Single Substitutions in a Nanobody Designed Against a NUMOD4 Motif-Containing Protein

The target was a NUMOD4 motif-containing protein from Bacteroidota: MNALRNKIIKAYGGMELWSAVDRITVVANIDGINWQKKGHPGLFNNTQIEIYTKAQFVRYIPIDKNWYSTYEPNLVRIFNRENNTLIEELYHPRQSFIGFDRDSKWTLLQAVYFASYAMWNYFNIPFIFMSKDYNIKELDIWSEDGIHLRRIQVTFPDYITTHNKQQIFYINENGLIVRHDYNAEIMGKGGAAHYLNDYTEIDGLMFPMKRRVFKRLDDNTSLKPEPLLISIDINDLILK

The starting binder was a nanobody (VHH) of 112 residues: EVQLVESGGGLVQAGGSLRLSCVASGIEFNRFMRAWYRQPPGNERDWVATIEFDETKYADSVKGRFTVSRDNAKNTLYLQMNSLEPEDTATYYCWDEKHAIWGQGTLVTVSS

Predicted structure:
Amino acid sequence: MNALRNKIIKAYGGMELWSAVDRITVVANIDGINWQKKGHPGLFNNTQIEIYTKAQFVRYIPIDKNWYSTYEPNLVRIFNRENNTLIEELYHPRQSFIGFDRDSKWTLLQAVYFASYAMWNYFNIPFIFMSKDYNIKELDIWSEDGIHLRRIQVTFPDYITTHNKQQIFYINENGLIVRHDYNAEIMGKGGAAHYLNDYTEIDGLMFPMKRRVFKRLDDNTSLKPEPLLISIDINDLILK
Amino acid sequence: EVQLVESGGGLVQAGGSLRLSCVASGIEFNRFMRAWYRQPPGNERDWVATIEFDETKYADSVKGRFTVSRDNAKNTLYLQMNSLEPEDTATYYCWDEKHAIWGQGTLVTVSS
Repeated sequence: MNALRNKIIKAYGGMELWSAVDRITVVANIDGINWQKKGHPGLFNNTQIEIYTKAQFVRYIPIDKNWYSTYEPNLVRIFNRENNTLIEELYHPRQSFIGFDRDSKWTLLQAVYFASYAMWNYFNIPFIFMSKDYNIKELDIWSEDGIHLRRIQVTFPDYITTHNKQQIFYINENGLIVRHDYNAEIMGKGGAAHYLNDYTEIDGLMFPMKRRVFKRLDDNTSLKPEPLLISIDINDLILK
Repeated sequence: EVQLVESGGGLVQAGGSLRLSCVASGIEFNRFMRAWYRQPPGNERDWVATIEFDETKYADSVKGRFTVSRDNAKNTLYLQMNSLEPEDTATYYCWDEKHAIWGQGTLVTVSS
């Protein structure tokens, strides 16, 4: 187990380089049918996102909006972009989803919460797996499109805001994550198969520049290419 | 309770210098975004400078004359203002993003 984890971390550029990064800034196009289903078509179709590496903190700065958001696990806020006036806030945002299902619409603050904790996870994985607070178990090999993928099941500690407690990561022969399976609890019932592509090296660290999320089926296959639940295209990425 | 208190304002001749301070109390030191804004008499509040981690950014009108910095041990934000012009006359405010709070301001008057 430690050998596979070490291979993954080495493939991503290693902990020494990662530990020097305080913030990741991306410009992204985010889309997919789930935004429409939650009442927010095009909300993040062109946005700057700032992701912290040493705290669960994220800023969304949509290019075409007059607001920006801040996120931490128990507090989301919306600010006026021009004068920094606080417009709206929601304490303990996860609790606001109690009783929601797949047909429930989200407020802006709820959409920001989902988008923010998701992006924090996506950019801080796999480096956070070096913490002893994550339980990591290797599963049987999965074969997809003629490619053999090793898999790890990761149990997340309670203090990390994430999709659900146990998630599965599919690792290619080079040590890079190419598929990520989860059940997004606040989205409602159903599993996701999230594919990572177009890895690019930036300052010695590896980042997938394209992400596509599909419905995961009971036999562990995925419904592709439709419906596309969420897409993320990273157009620019800067480390600080 | 989290508070920001600005100081160091006053009257100065054109071409002179001032150093403003903003002391944060009721929070632990952190590297999150802090900024200086200013409000000229009868006008809207304008952005002056921002610091986050080690990155600083400046409004075009103050580039090369003003420097934002912070002292981690004192939980204090600074604005060094050099080559002051009458157009720099304003009440200067500090802002802390994480707590969504403003200081009460310190008046800077630059006489010609």

The site lay mostly on β-strands of the target. These presented aromatic residues (Y52, F57, Y68 and F79) and T70 among acidic residues (D22, E50 and E72) and basic ones (R23, R59, R77 and K240), while loops supplied K54, A55, N83, N84 and L86. Residues are numbered sequentially along each chain, without an antibody numbering scheme. All structures and effects on binding came from a prediction model, so they are plausible estimates and not measurements.

Each candidate carried one substitution and was compared with the current lead, the best design up to that point. The first lead was the starting nanobody, which could not be placed on the target with confidence.

The first candidate, K98→L in the binder's CDR3, was expected to be a weaker binder. Leucine removed a positive charge, but neither design had a reliable pose, so no particular contact could explain the result. K98 stayed.

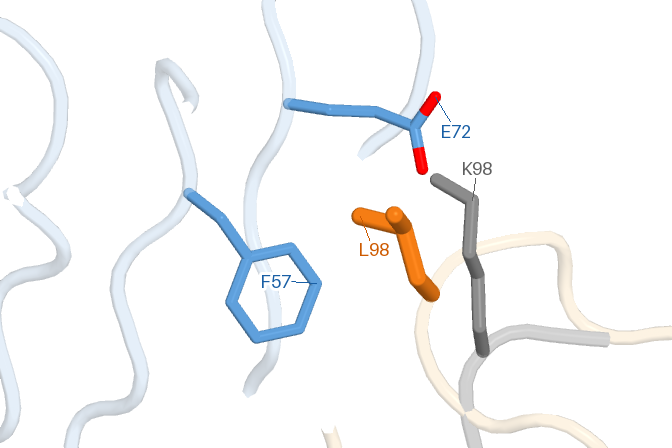
Binder substitution K98→L is shown with target F57 and E72, with the old side chain in gray, the new one in orange and the target's residues in blue. Only one of the repeated predictions is pictured each time, with dashes for its possible hydrogen bonds; only those that persist from model to model count as bonds in the text.

For E97→D, at the neighboring CDR3 position, the predicted effect was negative. Aspartate kept the charge on a side chain shorter by one methylene group. The placement remained uncertain, so any loss of reach was conjecture, and the substitution was dropped.

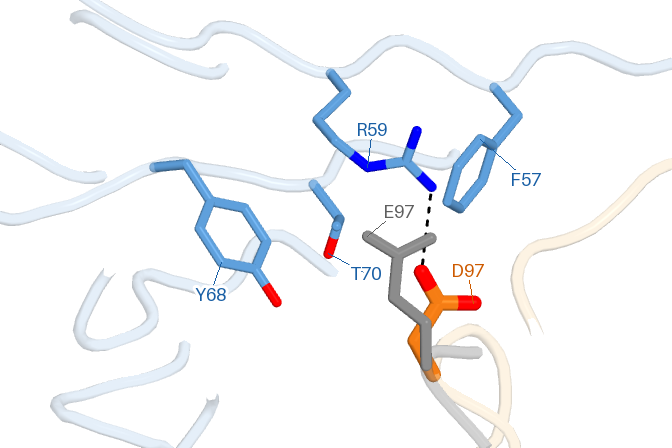
Binder substitution E97→D is shown with target F57, R59, Y68 and T70.

At the same position, E97→L was predicted to diminish binding. It exchanged the carboxylate for a branched hydrocarbon, again without a dependable complex from which to read the cause. The starting nanobody remained the current lead.

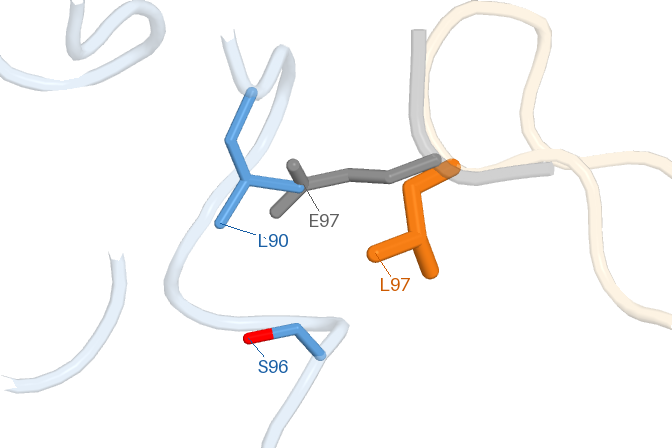
Binder substitution E97→L is shown with target L90 and S96, with the old binder laid onto the new pose.

In CDR1, F32→Y was computed to be unfavorable and was set aside. The only chemical difference was a hydroxyl at the tip of the ring, whose surroundings were too uncertain to interpret.

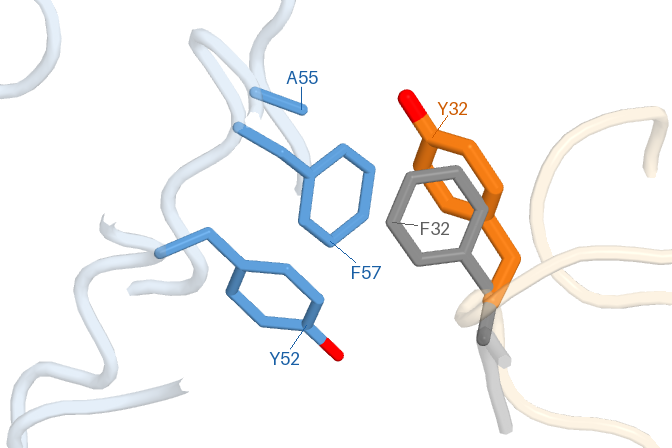
Binder substitution F32→Y is shown with target Y52, A55 and F57.

The candidate with K98→R in CDR3 was expected to be a much stronger binder. Unlike the starting design, it settled into a well-defined pose, in which R98 formed a salt bridge with target E72 and a hydrogen bond from its backbone to target R77. Lysine is also positive, so charge alone did not account for the gain. Arginine reaches slightly farther, and its flat guanidinium group can engage both oxygens of a carboxylate, which may explain why it suited this position better than lysine or leucine. This candidate became the current lead.

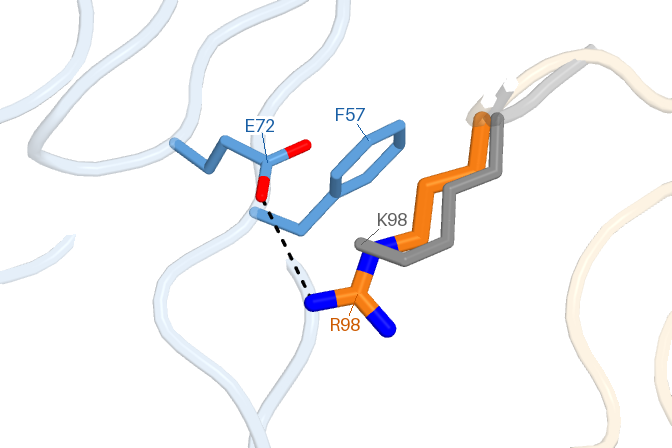
Binder substitution K98→R is shown with target F57 and E72.

On this new background, F32→Y was predicted to diminish binding sharply. In the current lead, F32 rested against the aromatic residues Y52 and F57 of the target, whereas the tyrosine variant could no longer be placed reliably. A hydroxyl in such a cluster may have been crowded or left without a hydrogen-bonding partner. Phenylalanine, preferred on both backgrounds, was kept.

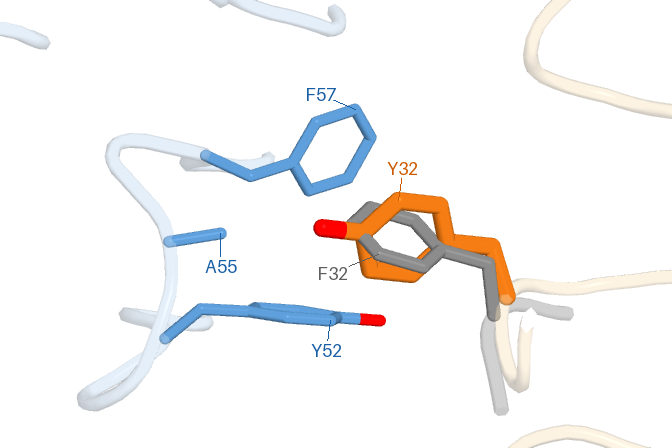
Binder substitution F32→Y is shown beside target Y52, A55 and F57.

The charge reversal E97→R in CDR3 had a strongly negative predicted effect. E97 had lain against target R59 and T70 and formed a salt bridge with R59, but with arginine the pose became uncertain. The substitution presumably turned an attraction into a repulsion. Together with the earlier aspartate and leucine results, this suggested that both the charge and the length of glutamate mattered, and E97 was retained.

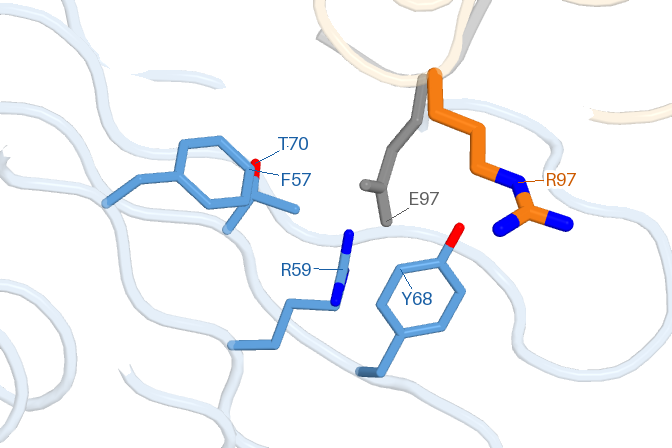
Binder substitution E97→R is shown with target F57, R59, Y68 and T70, with the variant laid onto the earlier design's pose.

In CDR2, E52→F was computed to be highly unfavorable. Binder E52 had formed salt bridges with target R23 and R59 and a hydrogen bond with target Y52, although it also sat near the like charge of target E50. Phenylalanine could make none of those polar bonds, and the candidate had no trustworthy pose. The attractions evidently outweighed the repulsion, and the glutamate stayed.

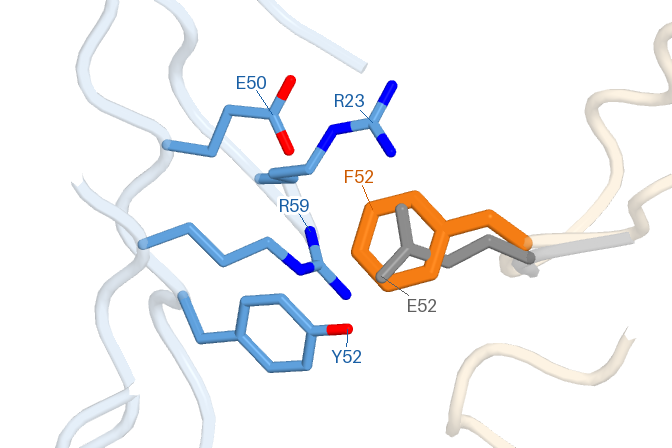
Binder substitution E52→F is shown with target R23, E50, Y52 and R59, with the variant laid onto the earlier design's pose.

With W95→H in CDR3, the nanobody was expected to be a far weaker binder. Tryptophan had packed against N84 in a target loop, and the histidine variant lost its defined placement. The smaller, more polar imidazole probably could not replace the broad surface of the indole. The current lead was unchanged.

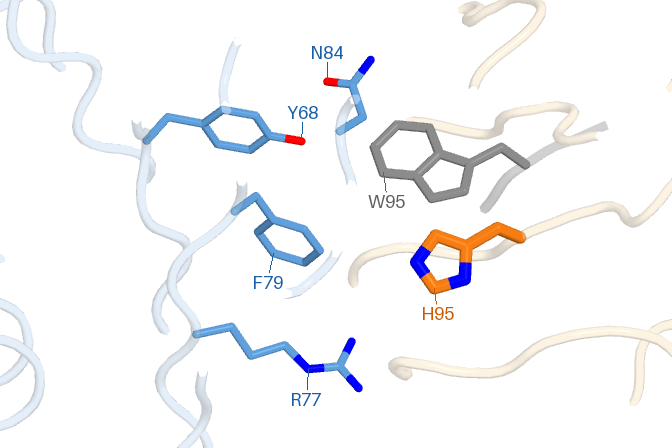
Binder substitution W95→H is shown with target Y68, R77, F79 and N84.

The CDR1 substitution R31→Y was predicted to boost binding. R31 had formed a salt bridge with target D22, whereas tyrosine lay against target Y52 and hydrogen-bonded to the backbone of target K54. Elsewhere, binder E97 ceased to pack against target R59. Surface salt bridges often contribute little because water competes for both charges, so ring packing combined with a hydrogen bond may have been the better bargain. Y31 joined R98 in the current lead.

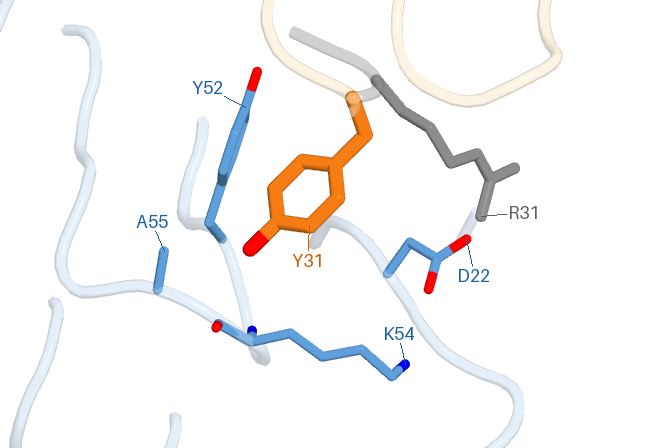
Binder substitution R31→Y is shown with target D22, Y52, K54 and A55.

For W95→F in CDR3, the predicted effect was negative. In the current lead, tryptophan contacted target F79 as well as N84, and phenylalanine kept both partners. The contacts therefore did not explain the difference, although a single ring may have covered those residues less fully. W95 was kept.

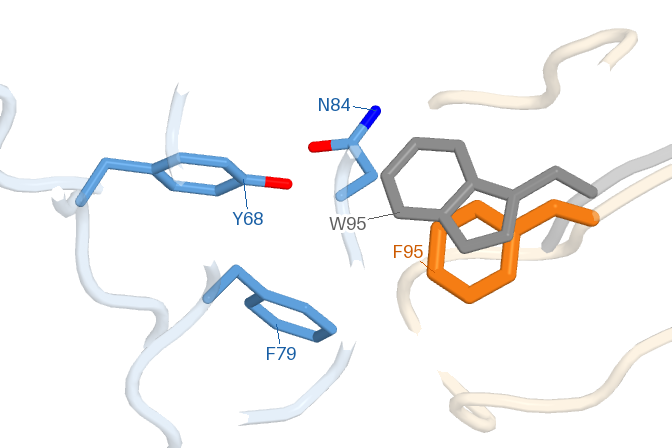
Binder substitution W95→F is shown with target Y68, F79 and N84.

Back in CDR1, Y31→L was computed to be very unfavorable. The packing against target Y52 and the hydrogen bond to the K54 backbone both disappeared, and leucine found no consistent partner in their place. Hydrophobic character alone appeared insufficient here, and the tyrosine remained.

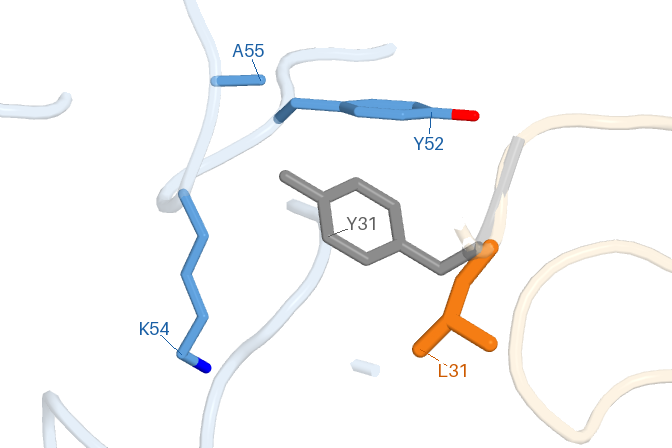
Binder substitution Y31→L is shown with target Y52, K54 and A55.

The candidate carrying W95→Y in CDR3 was expected to be a much weaker binder. Where tryptophan had rested on target F79 and N84, tyrosine left the whole pose in doubt. Both polar rings, histidine and tyrosine, had now unsettled the complex, while phenylalanine had preserved it. This pattern suggested a preference for a large, mostly nonpolar ring, and W95 again stayed.

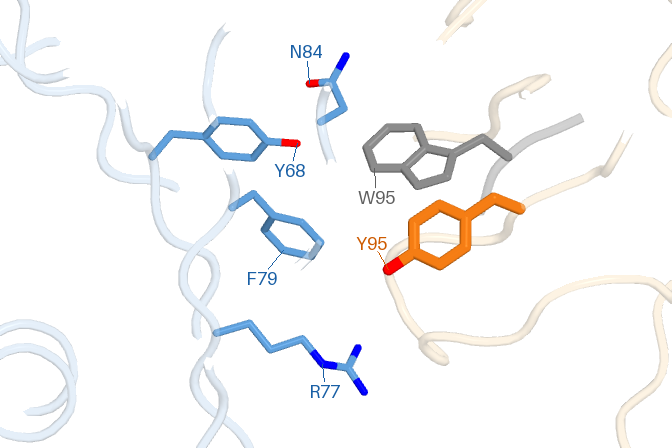
Binder substitution W95→Y is shown with target Y68, R77, F79 and N84.

In CDR2, E55→S was predicted to diminish binding greatly. E55 had formed a salt bridge with target R23, and with serine no reliable complex emerged. A short, neutral side chain presumably could not hold that arginine. Unlike the salt bridge given up at binder position 31, this one seemed important to the pose, and E55 was retained.

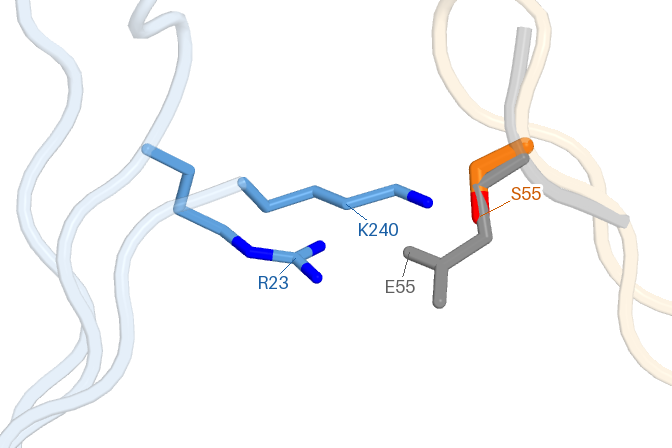
Binder substitution E55→S is shown with target R23 and K240, with the variant laid onto the earlier design's pose.

The CDR1 substitution M33→R was computed to be favorable. Methionine had only grazed target Y52 and R59. Arginine formed a salt bridge with target E50 and packed against R59, despite their like charges. In addition, binder E97 regained its packing against R59, and binder R98 now packed against target E72. The nearby glutamates on both proteins probably offset the repulsion between the arginines. This candidate became the current lead.

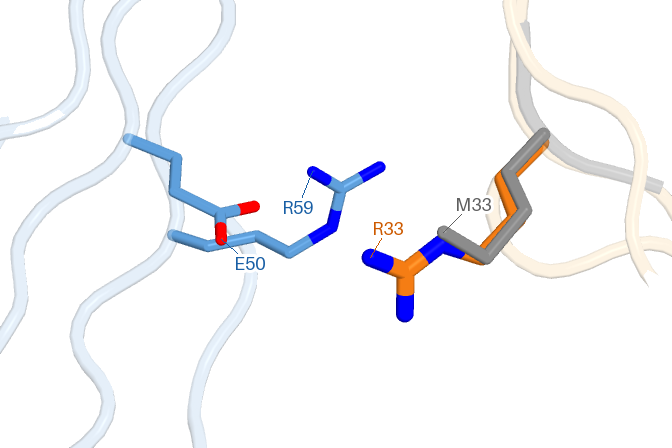
Binder substitution M33→R is shown with target E50 and R59.

The best design overall combined R31→Y/M33→R/K98→R. It had a confidently modelled interface and was expected to be a far stronger binder than the starting nanobody.

Its sequence was: EVQLVESGGGLVQAGGSLRLSCVASGIEFNYFRRAWYRQPPGNERDWVATIEFDETKYADSVKGRFTVSRDNAKNTLYLQMNSLEPEDTATYYCWDERHAIWGQGTLVTVSS

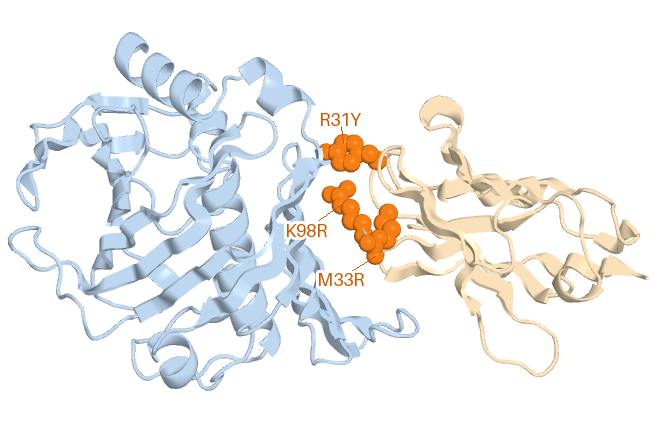
The whole final complex is shown with the target in pale blue, the binder in pale orange and the side chains that differ from the start as orange spheres.

Taken together, the predictions favored a binder that matched the target's mixed charges with long side chains of opposite sign. Glutamates at binder positions 52, 55 and 97 engaged target R23 and R59, while arginines at positions 33 and 98 paired with target E50 and E72, respectively. They also favored particular rings: tyrosine at 31 for target Y52 and the K54 backbone, phenylalanine at 32 for target Y52 and F57, and tryptophan at 95 for target F79 and N84. Three untested binder residues completed the modelled interface. F53 lay against target D22 and Y52, A100 lay against target R77 and F79, and the framework residue Y37 hydrogen-bonded to target N84.

The predictions argued against removing the binder's interface carboxylates, shortening E97 or reversing its charge, placing leucine at 31 or 98, adding a hydroxyl at 32, and using a smaller ring at 95, especially a polar one. On this surface, even close chemical relatives such as lysine and arginine, or phenylalanine and tyrosine, were not computed to be interchangeable.